Tuning an antibody Fv against SpoVG

The target is septation protein SpoVG from Heliobacterium: MKVTDVTIRKSFEDSDLEAIVSVTFNDYFVVHDIKIIKEQNNYYIEMPKHKRADGQLVNIASPTNPTVMQEITKAIIRAYQENAVSEDSMAKQD

The starting design is an antibody Fv: VH: EVQLVQSGAEVKKPGASVKVSCKASGYTFTRFAMHWVRQAPGQGLEWMGRIIIGNGDTNYAQKFQGRVTMTRDTSISTAYMELSRLRSDDTAVYYCARGSITYWGQGTLVTVSS VL: QSVLTQPPSVSEAPRQRVTISCSGSSSNIGKWAVHWYQQLPGKAPKLLIYYNNLREAGVSDRFSGSKSGTSASLAISGLQSEDEADYYCAAIGKRGSSAVFGGGTKLTVL

This is the structural model for those sequences.
């Protein structure tokens, strides 16, 4: 499973939540609402969640093993750091 | 594949200006910053500044403020760095580097001598 | 002078481990991502480590990076003669907004 595009939907200046992104896998499958979170000196991602009837939050989508999670995390953080523009900054300029 | 191809070597006299080009391919040019980094012979890497390609916004290192101008032409996917009032200590290899300085051009030697 | 401080040179025997330090401040390393570059003679710099500790594709796992407070470190294990190069740290502002470099460290493999 290969990250083939990362689109920054929103970015935040003074928050542990750095960005909300959409990630395309293998050019065919997109997962929306992946969050990039800064914690001390590290960045990690949060997969999108759904609130169940019992109030628990569960991932809507996630990798099935830690190696794949690590690989996509690296790719998403790399693409985030590389991109200079987010969709919310462009939309606000109109 | 990401490629950054810079213009050829230049020889300039003190007081002149030089404009180095960096042609980008293999990616969406307007989504990224372009940095310029120089290296004098036998010396370390020195950040000069960057331009946000999509909107043209610039950020220059204080040392170069007033002498450097960074521009781009999105129609030909090319970034430019112009350094004015050249002195002999501006002799260096000038590099362009994309994004968070992850892909580098091949470098352009600028020699300033009388 | 360079904004970030690195030792001018380090040396170590083959197959041993070396570390290269990079010292900055709260205004750079303390808040920005640290990248590491290798520069072979006559070549453009090459990215080794990005975002403090992530290895670039194709870079040997003998290279590792870390950051603590206002300092960062590059470690190279199992030293080989082809590791002889200049090594630079940089602190890179969020999404490429700004950058500062270390002065570079010449690695000699004895």
């Amino acid at each position: 499973m290969k990250v083939t595009d990362v689109t920054i939907r929103k970015s935040f200046e003074d928050s542990d939540l750095e960005a909300i992104v959409s990630v395309t896998f293998n050019d065919y499958f997109v997962v929306h609402d992946i969050k990039i979170i800064k914690e001390q000196n590290n960045y990690y991602i949060e997969m999108p969640k759904h609130k169940r009837a019992d109030g628990q939050l569960v991932n809507i989508a996630s990798p099935t093993n830690p190696t794949v999670m690590q690989e996509i995390t690296k790719a998403i953080i790399r693409a985030y750091q590389e991109n200079a523009v987010s969709e919310d900054s462009m939309a606000k300029q109109d | 594949e990401v490629q950054l191809v810079q213009s050829g070597a230049e020889v300039k006299k003190p007081g002149a200006s030089v404009k180095v080009s960096c042609k980008a391919s293999g990616y969406t040019f307007t989504r990224f910053a372009m940095h310029w980094v120089r290296q004098a012979p036998g010396q370390g890497l020195e950040w000069m500044g960057r331009i946000i390609i999509g909107n043209g916004d610039t950020n220059y290192a204080q040392k170069f403020q007033g002498r450097v101008t960074m521009t781009r032409d999105t129609s030909i996917s090319t970034a430019y760095m112009e350094l004015s009032r050249l002195r002999s200590d501006d002799t260096a290899v000038y590099y362009c580097a994309r994004g968070s300085i992850t892909y580098w051009g091949q470098g352009t030697l600028v020699t300033v001598s009388s | 002078q360079s904004v970030l401080t690195q030792p001018p040179s380090v040396s170590e025997a083959p197959r041993q481990r070396v570390t290269i330090s990079c010292s900055g401040s709260s205004s750079n390393i303390g808040k920005w991502a640290v990248h590491w570059y290798q520069q072979l003679p006559g070549k453009a710099p090459k990215l080794l480590i990005y975002y403090n500790n992530l290895r670039e594709a194709g870079v040997s796992d003998r290279f590792s990076g870390s950051k603590s407070g206002t300092s960062a470190s590059l470690a190279i294990s199992g030293l080989q003669s082809e590791d002889e190069a200049d090594y630079y740290c940089a602190a890179i502002g969020k999404r490429g907004s700004s950058a500062v470099f270390g002065g570079g460290t010449k690695l000699t493999v004895l």

The site centers on a helical stretch of the target carrying K74, I77, R78, Y80, Q81 and E82, followed by a loop from N83 to S86. Strands contribute D5, V6, I8, F12, E18, K38, N42 and Y43, and other loops add E13 and N41. At the start, CDR-H3 and CDR-L2 lie along the helix, CDR-H1 reaches D5, and CDR-L3 reaches E13 and E18.

Binder residues carry the label VH or VL and are numbered sequentially along each chain, not by an antibody scheme. Unlabeled residues belong to the target. All structures and effects on binding here are computed, and none comes from a lab measurement.

The first variant changes L to R at position 47, in the VL framework, and predicted affinity stays about the same. The leucine only grazes R78 of the target. The arginine forms a salt bridge with E82, but also brings its positive charge close to that of R78, so attraction and repulsion may cancel. The starting design remains the best so far.

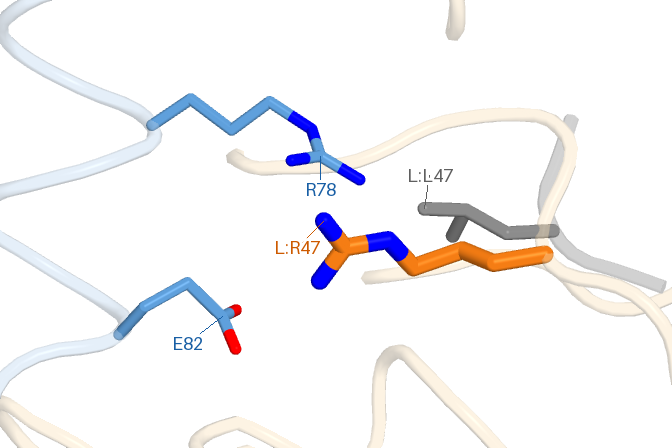
L to R at VL position 47 beside target R78 and E82, with the old side chain in gray, the new one in orange and target residues in blue. Only one of the repeated predictions is pictured each time, with dashes for its possible hydrogen bonds; the description keeps to bonds found in a majority of the models.

Changing L to M at position 54 of VL, in CDR-L2, leaves the design ranked about level. Leucine rests against K74, and the longer methionine reaches I77 as well. The added contact brings no clear benefit, and the change is not kept.

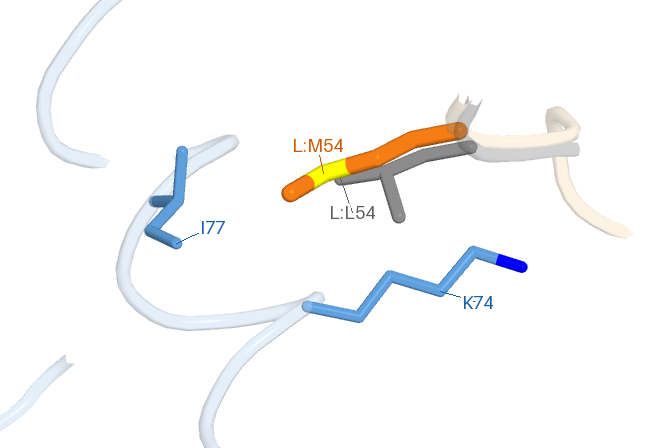
L to M at VL position 54, with target K74 and I77.

With F to H at position 32 of VH, in CDR-H1, the modelled interaction is essentially unchanged. Both rings lie against E82, and histidine adds a hydrogen bond to its backbone. Next door, VH R31 loses its hydrogen bond to N83, which may offset the gain. Phenylalanine stays.

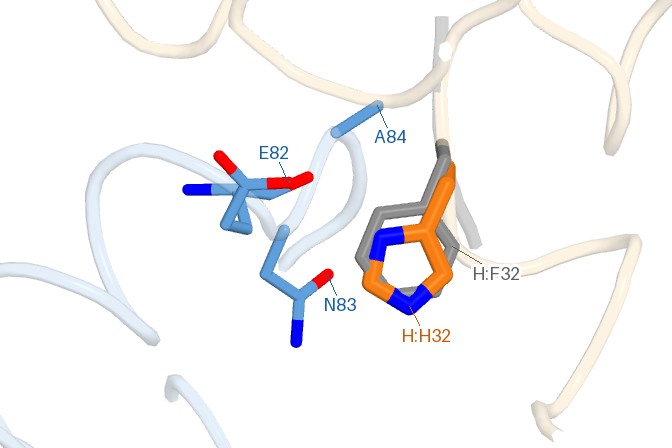
F to H at VH position 32, with target E82, N83 and A84.

Next comes R to N at position 98 of VH, in CDR-H3, and predicted affinity falls sharply. The arginine makes a salt bridge with E82, which a short, neutral asparagine cannot reproduce. The variant has no reliable modelled placement on the target, so blaming the lost charge pair is an inference.

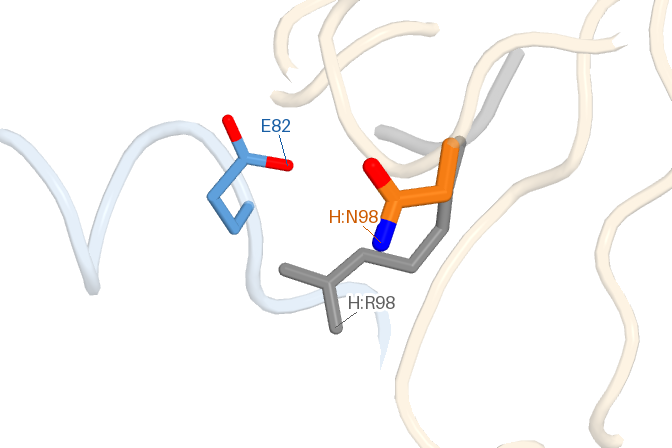
R to N at VH position 98, with target E82.

A variant combining T to W at position 30 of VH with Y to K at position 51 of VL ranks far lower. VH T30, in CDR-H1, only brushes V85. VL Y51, in CDR-L2, lies against Y43, I77 and Q81 and hydrogen-bonds to Q81. Lysine may suit that partly hydrophobic patch poorly, or tryptophan may be too bulky, but the complex is too uncertain to interpret and neither change is tested alone.

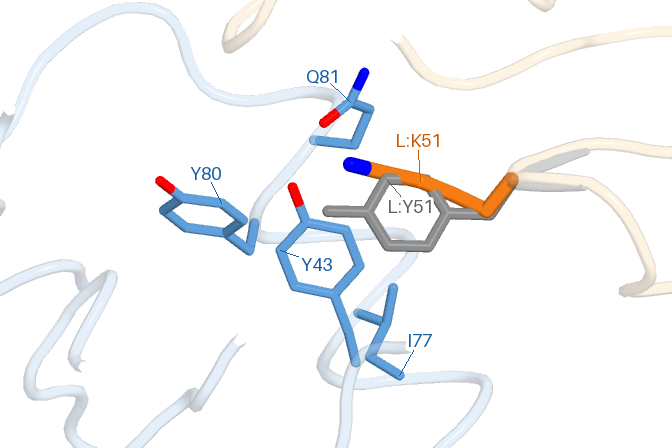
Y to K at VL position 51, laid onto the earlier design's pose, with target Y43, I77, Y80 and Q81.

When K becomes I at position 94 of VL, in CDR-L3, the design is predicted to bind worse. Lysine forms salt bridges with E13 and E18 and a hydrogen bond to the backbone of F12. Isoleucine can do none of this and only skims E18, Y80 and Q81. This acidic corner appears to want a positive partner.

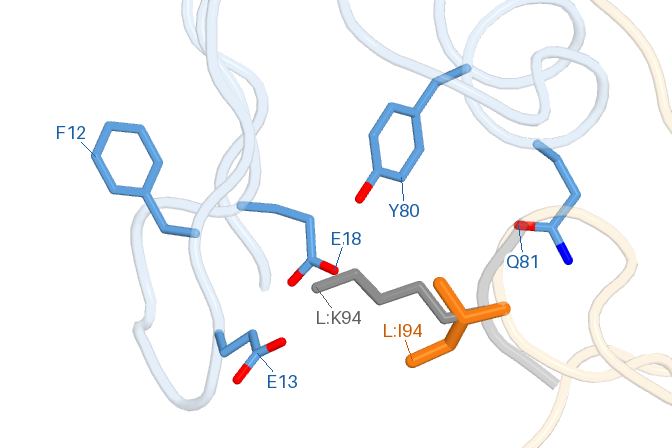
K to I at VL position 94, with target F12, E13, E18, Y80 and Q81.

With K to R at position 94 of VL, predicted affinity holds steady. Arginine preserves the salt bridges and the bond to F12, and adds a hydrogen bond to Y80. Together with the isoleucine result, this suggests that the charge matters more than which residue supplies it. The lysine is retained.

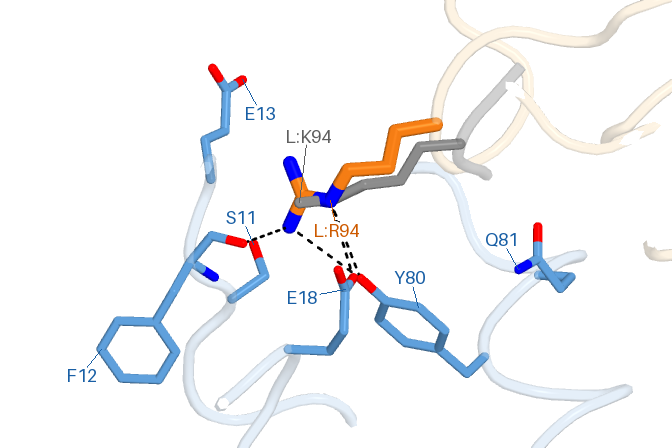
K to R at VL position 94, with target S11, F12, E13, E18, Y80 and Q81.

Changing R to I at position 98 of VH makes the modelled interaction weaker. Isoleucine offers E82 neither a charge nor a side-chain hydrogen bond. As with asparagine, the predicted arrangement is too doubtful to read new contacts from.

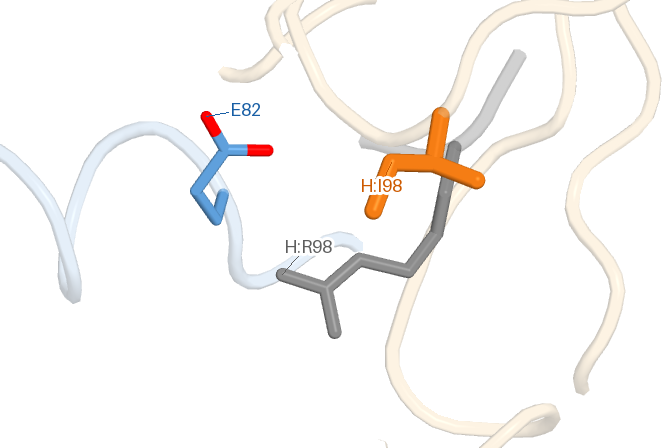
R to I at VH position 98, with target E82.

Pairing Y to D at position 103 of VH with Y to W at position 51 of VL gives a design that ranks lower. VH Y103, in CDR-H3, lightly touches R78, while the aspartate makes no lasting contact. The tryptophan still covers Y43 and I77 but lets go of Q81. The salt bridge from VH R98 to E82 also disappears, perhaps because the new acid competes for that arginine. Either change could be responsible.

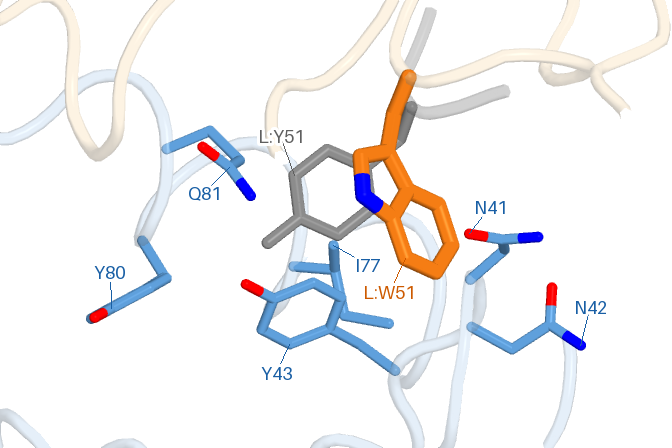
Y to W at VL position 51, with target N41, N42, Y43, I77, Y80 and Q81.

For R to S at position 98 of VH, predicted affinity falls. The small serine hardly reaches E82, and the salt bridge is gone. VH Y103 gains a hydrogen bond to R78, evidently too little to compensate. The starting design is still the best so far.

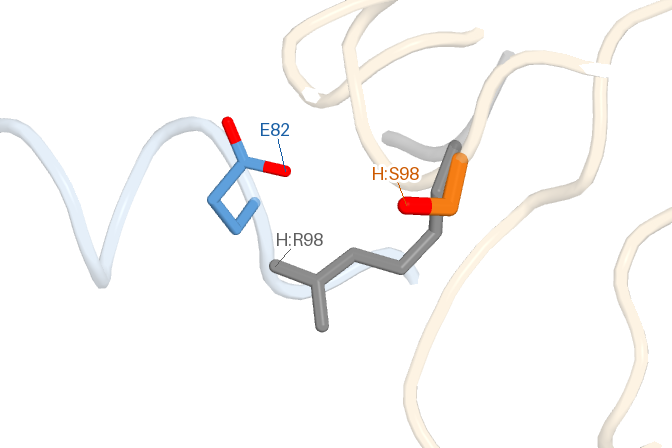
R to S at VH position 98, with target E82.

The variant with Y to V at position 51 of VL is predicted to bind better. Valine keeps the contacts with Y43, I77 and Q81 while giving up the tyrosine's hydrogen bond. The backbones of VL G93 and VL R95 now hydrogen-bond to Q81, although VH S100 loses its bonds to Q81 and E82. Removing the ring may let CDR-L3 settle closer to the helix. This becomes the best design so far.

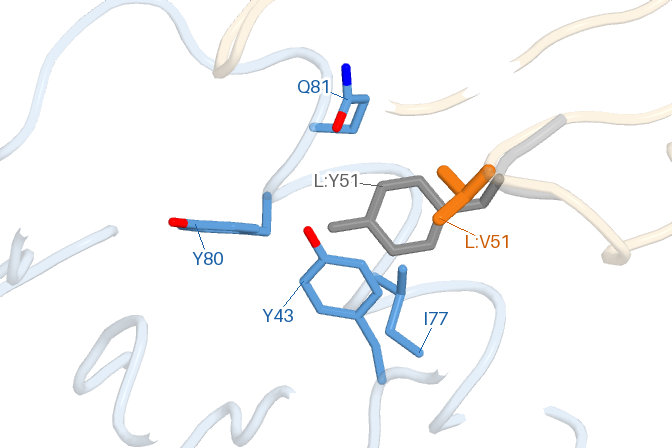
Y to V at VL position 51, with target Y43, I77, Y80 and Q81.

On this new background, L to R at position 47 of VL is tried again, and predicted affinity rises. As before, the arginine pairs with E82 while sitting near R78. VH S100 recovers its bond to the Q81 backbone and VH R31 its bond to N83, though some other contacts lapse. The arginine's own contacts do not explain why it helps only now, but the result suggests that its value depends on VL position 51. The change is carried forward.

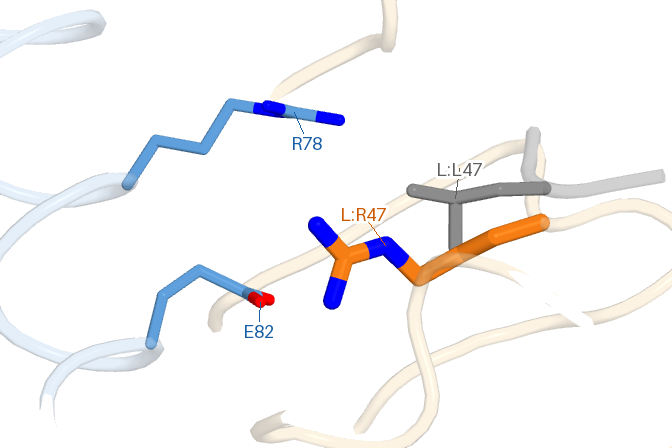
L to R at VL position 47 in the design carrying VL V51, with target R78 and E82.

Going from V to L at position 51 of VL makes the modelled interaction stronger. Leucine lies against Y43 and Q81 but no longer against I77. VL N53 gains a hydrogen bond to N42, while VL L54 loses contact with K74 and I77. These mixed shifts give no clear reason for the gain, which makes this the best design so far.

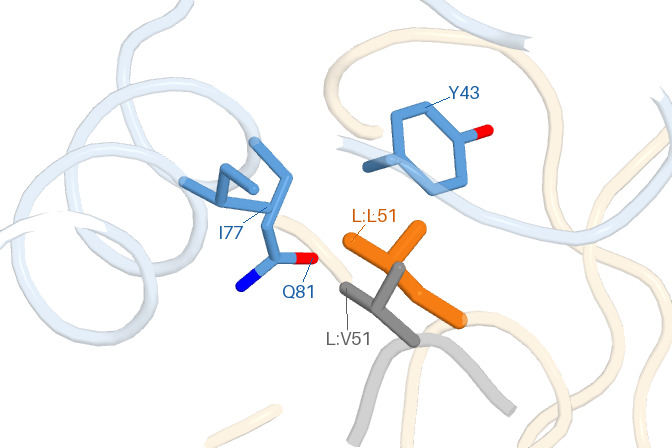
V to L at VL position 51, with target Y43, I77 and Q81.

With Y to T at position 50, in the VL framework, the design ranks lower. The tyrosine ring lies against R78 and Q81, whereas threonine offers just a hydrogen bond to Q81. R78 also loses its salt bridge with VL E56 and its hydrogen bond with VH Y103. The ring probably helps hold R78 where those partners can reach it, and tyrosine stays.

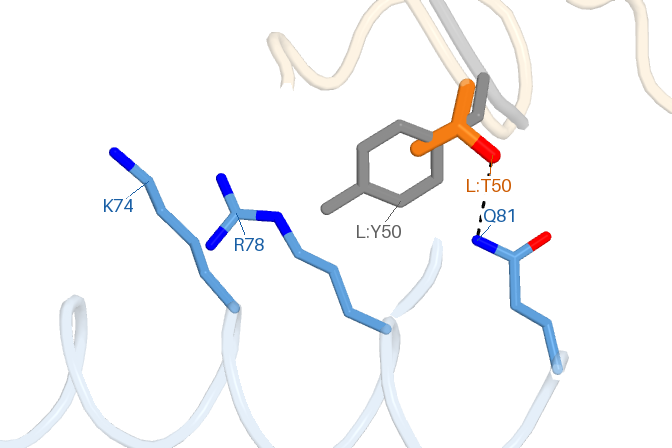
Y to T at VL position 50, with target K74, R78 and Q81.

The next variant joins S to N at position 100 of VH with L to M at position 51 of VL, and predicted affinity rises. In CDR-H3, serine bonds with Q81 and E82. Asparagine bonds with Q81 and the N83 backbone while resting against E82. The flexible methionine extends leucine's contacts with Y43 and Q81 to I77 and Y80. VL H35 now meets Q81 and VH I52 meets V85, although VL R47 loses its salt bridge with E82. Neither change can be credited alone, and both enter the best design so far.

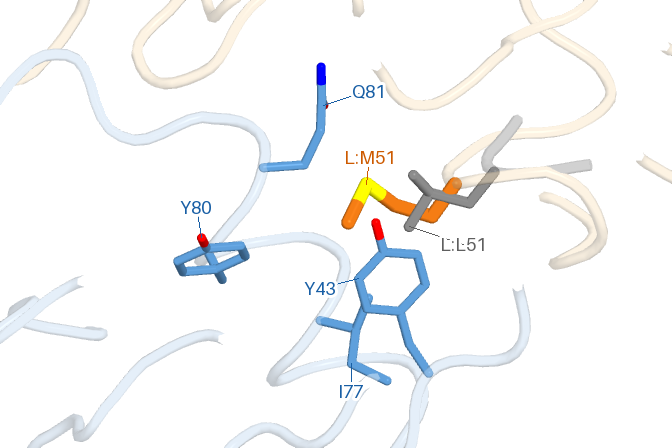
L to M at VL position 51, with target Y43, I77, Y80 and Q81.

Changing R to M at position 98 of VH yields a design predicted to bind far worse. Methionine is long but uncharged, and it makes only glancing contact with E82. The hydrogen bonds of VH N100 rearrange too. Since polar and hydrophobic replacements have both fared worse here, the salt bridge is the likely requirement.

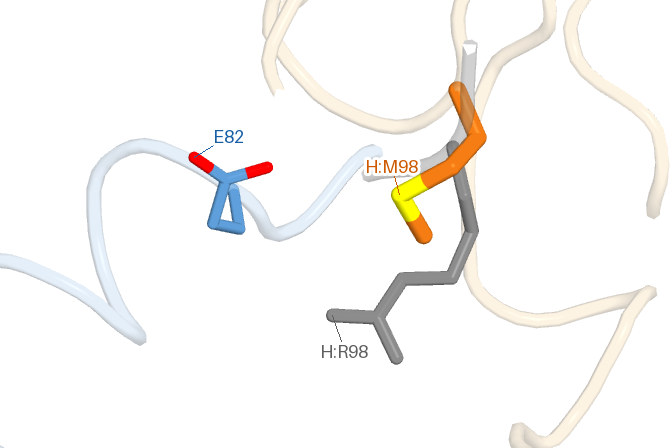
R to M at VH position 98, with target E82.

After R to T at position 95 of VL, in CDR-L3, the modelled interaction gets much weaker. The arginine stretches across I8, Y80, A84 and V85 and hydrogen-bonds to Y80. Threonine scarcely reaches A84, and VH I52 loses its contact with that residue as well. A short side chain seems unable to fill this space.

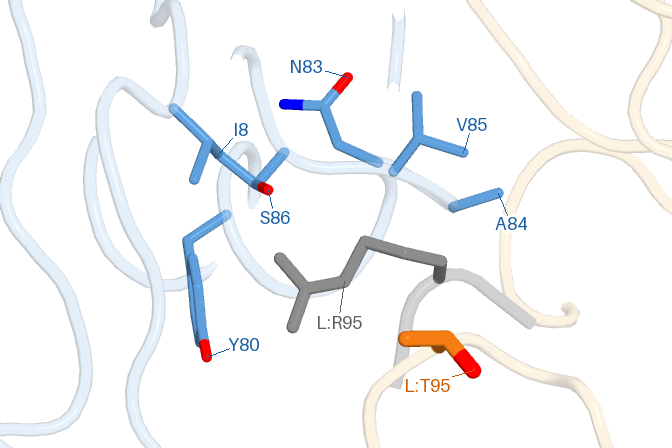
R to T at VL position 95, with target I8, Y80, N83, A84, V85 and S86.

With R to M at position 95 of VL, predicted affinity falls, though less than with threonine. Methionine lies along A84, V85 and S86 but misses I8 and Y80. Length may recover part of the arginine's contribution, with its polar tip needed for the bond to Y80. Arginine stays.

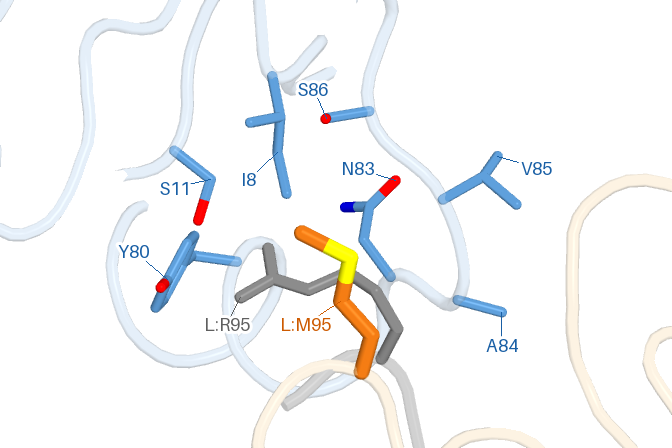
R to M at VL position 95, with target I8, S11, Y80, N83, A84, V85 and S86.

The best design overall carries S to N at position 100 of VH, L to R at position 47 of VL and Y to M at position 51 of VL. It ranks far higher than the start, and its interface is predicted with confidence.

Its sequence is: VH: EVQLVQSGAEVKKPGASVKVSCKASGYTFTRFAMHWVRQAPGQGLEWMGRIIIGNGDTNYAQKFQGRVTMTRDTSISTAYMELSRLRSDDTAVYYCARGNITYWGQGTLVTVSS VL: QSVLTQPPSVSEAPRQRVTISCSGSSSNIGKWAVHWYQQLPGKAPKRLIYMNNLREAGVSDRFSGSKSGTSASLAISGLQSEDEADYYCAAIGKRGSSAVFGGGTKLTVL

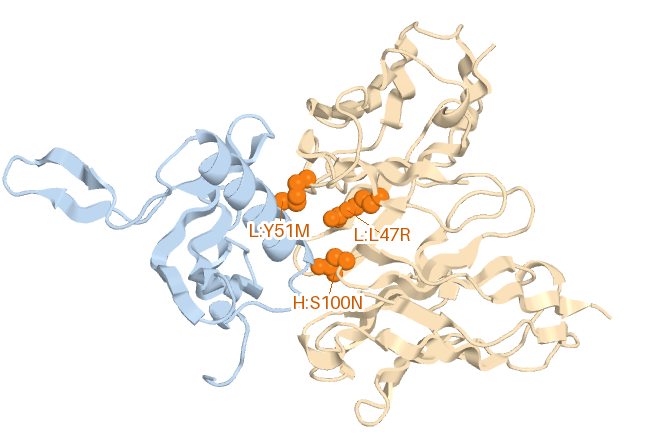
The whole final complex, with the target in pale blue, the binder in pale orange and the side chains that differ from the start as orange spheres.

Against this target, the predictions favor a binder that grips the helix from K74 to E82 and meets the acidic residues with positive charge. They favor arginine at VH 98 for E82, and lysine or arginine at VL 94 for E13 and E18. Arginine at VL 95 supplies both the reach and the hydrogen bond that suit the area around I8 and Y80, and tyrosine at VL 50 supports the contacts around R78.

The patch formed by Y43, I77 and Q81 appears to prefer a nonaromatic, hydrophobic side chain at VL 51. Valine ranks above tyrosine and leucine above valine, while methionine does best in company with asparagine at VH 100. Arginine at VL 47 is favored only conditionally, having helped once the tyrosine at VL 51 was gone.

The predictions argue against removing the positive charge at VH 98, VL 94 or VL 95, or trading the ring at VL 50 for a small side chain. Lysine and tryptophan at VL 51 are suspect, though each was tried only alongside another change. Extra contacts at VH 32 and VL 54 bring no clear predicted gain.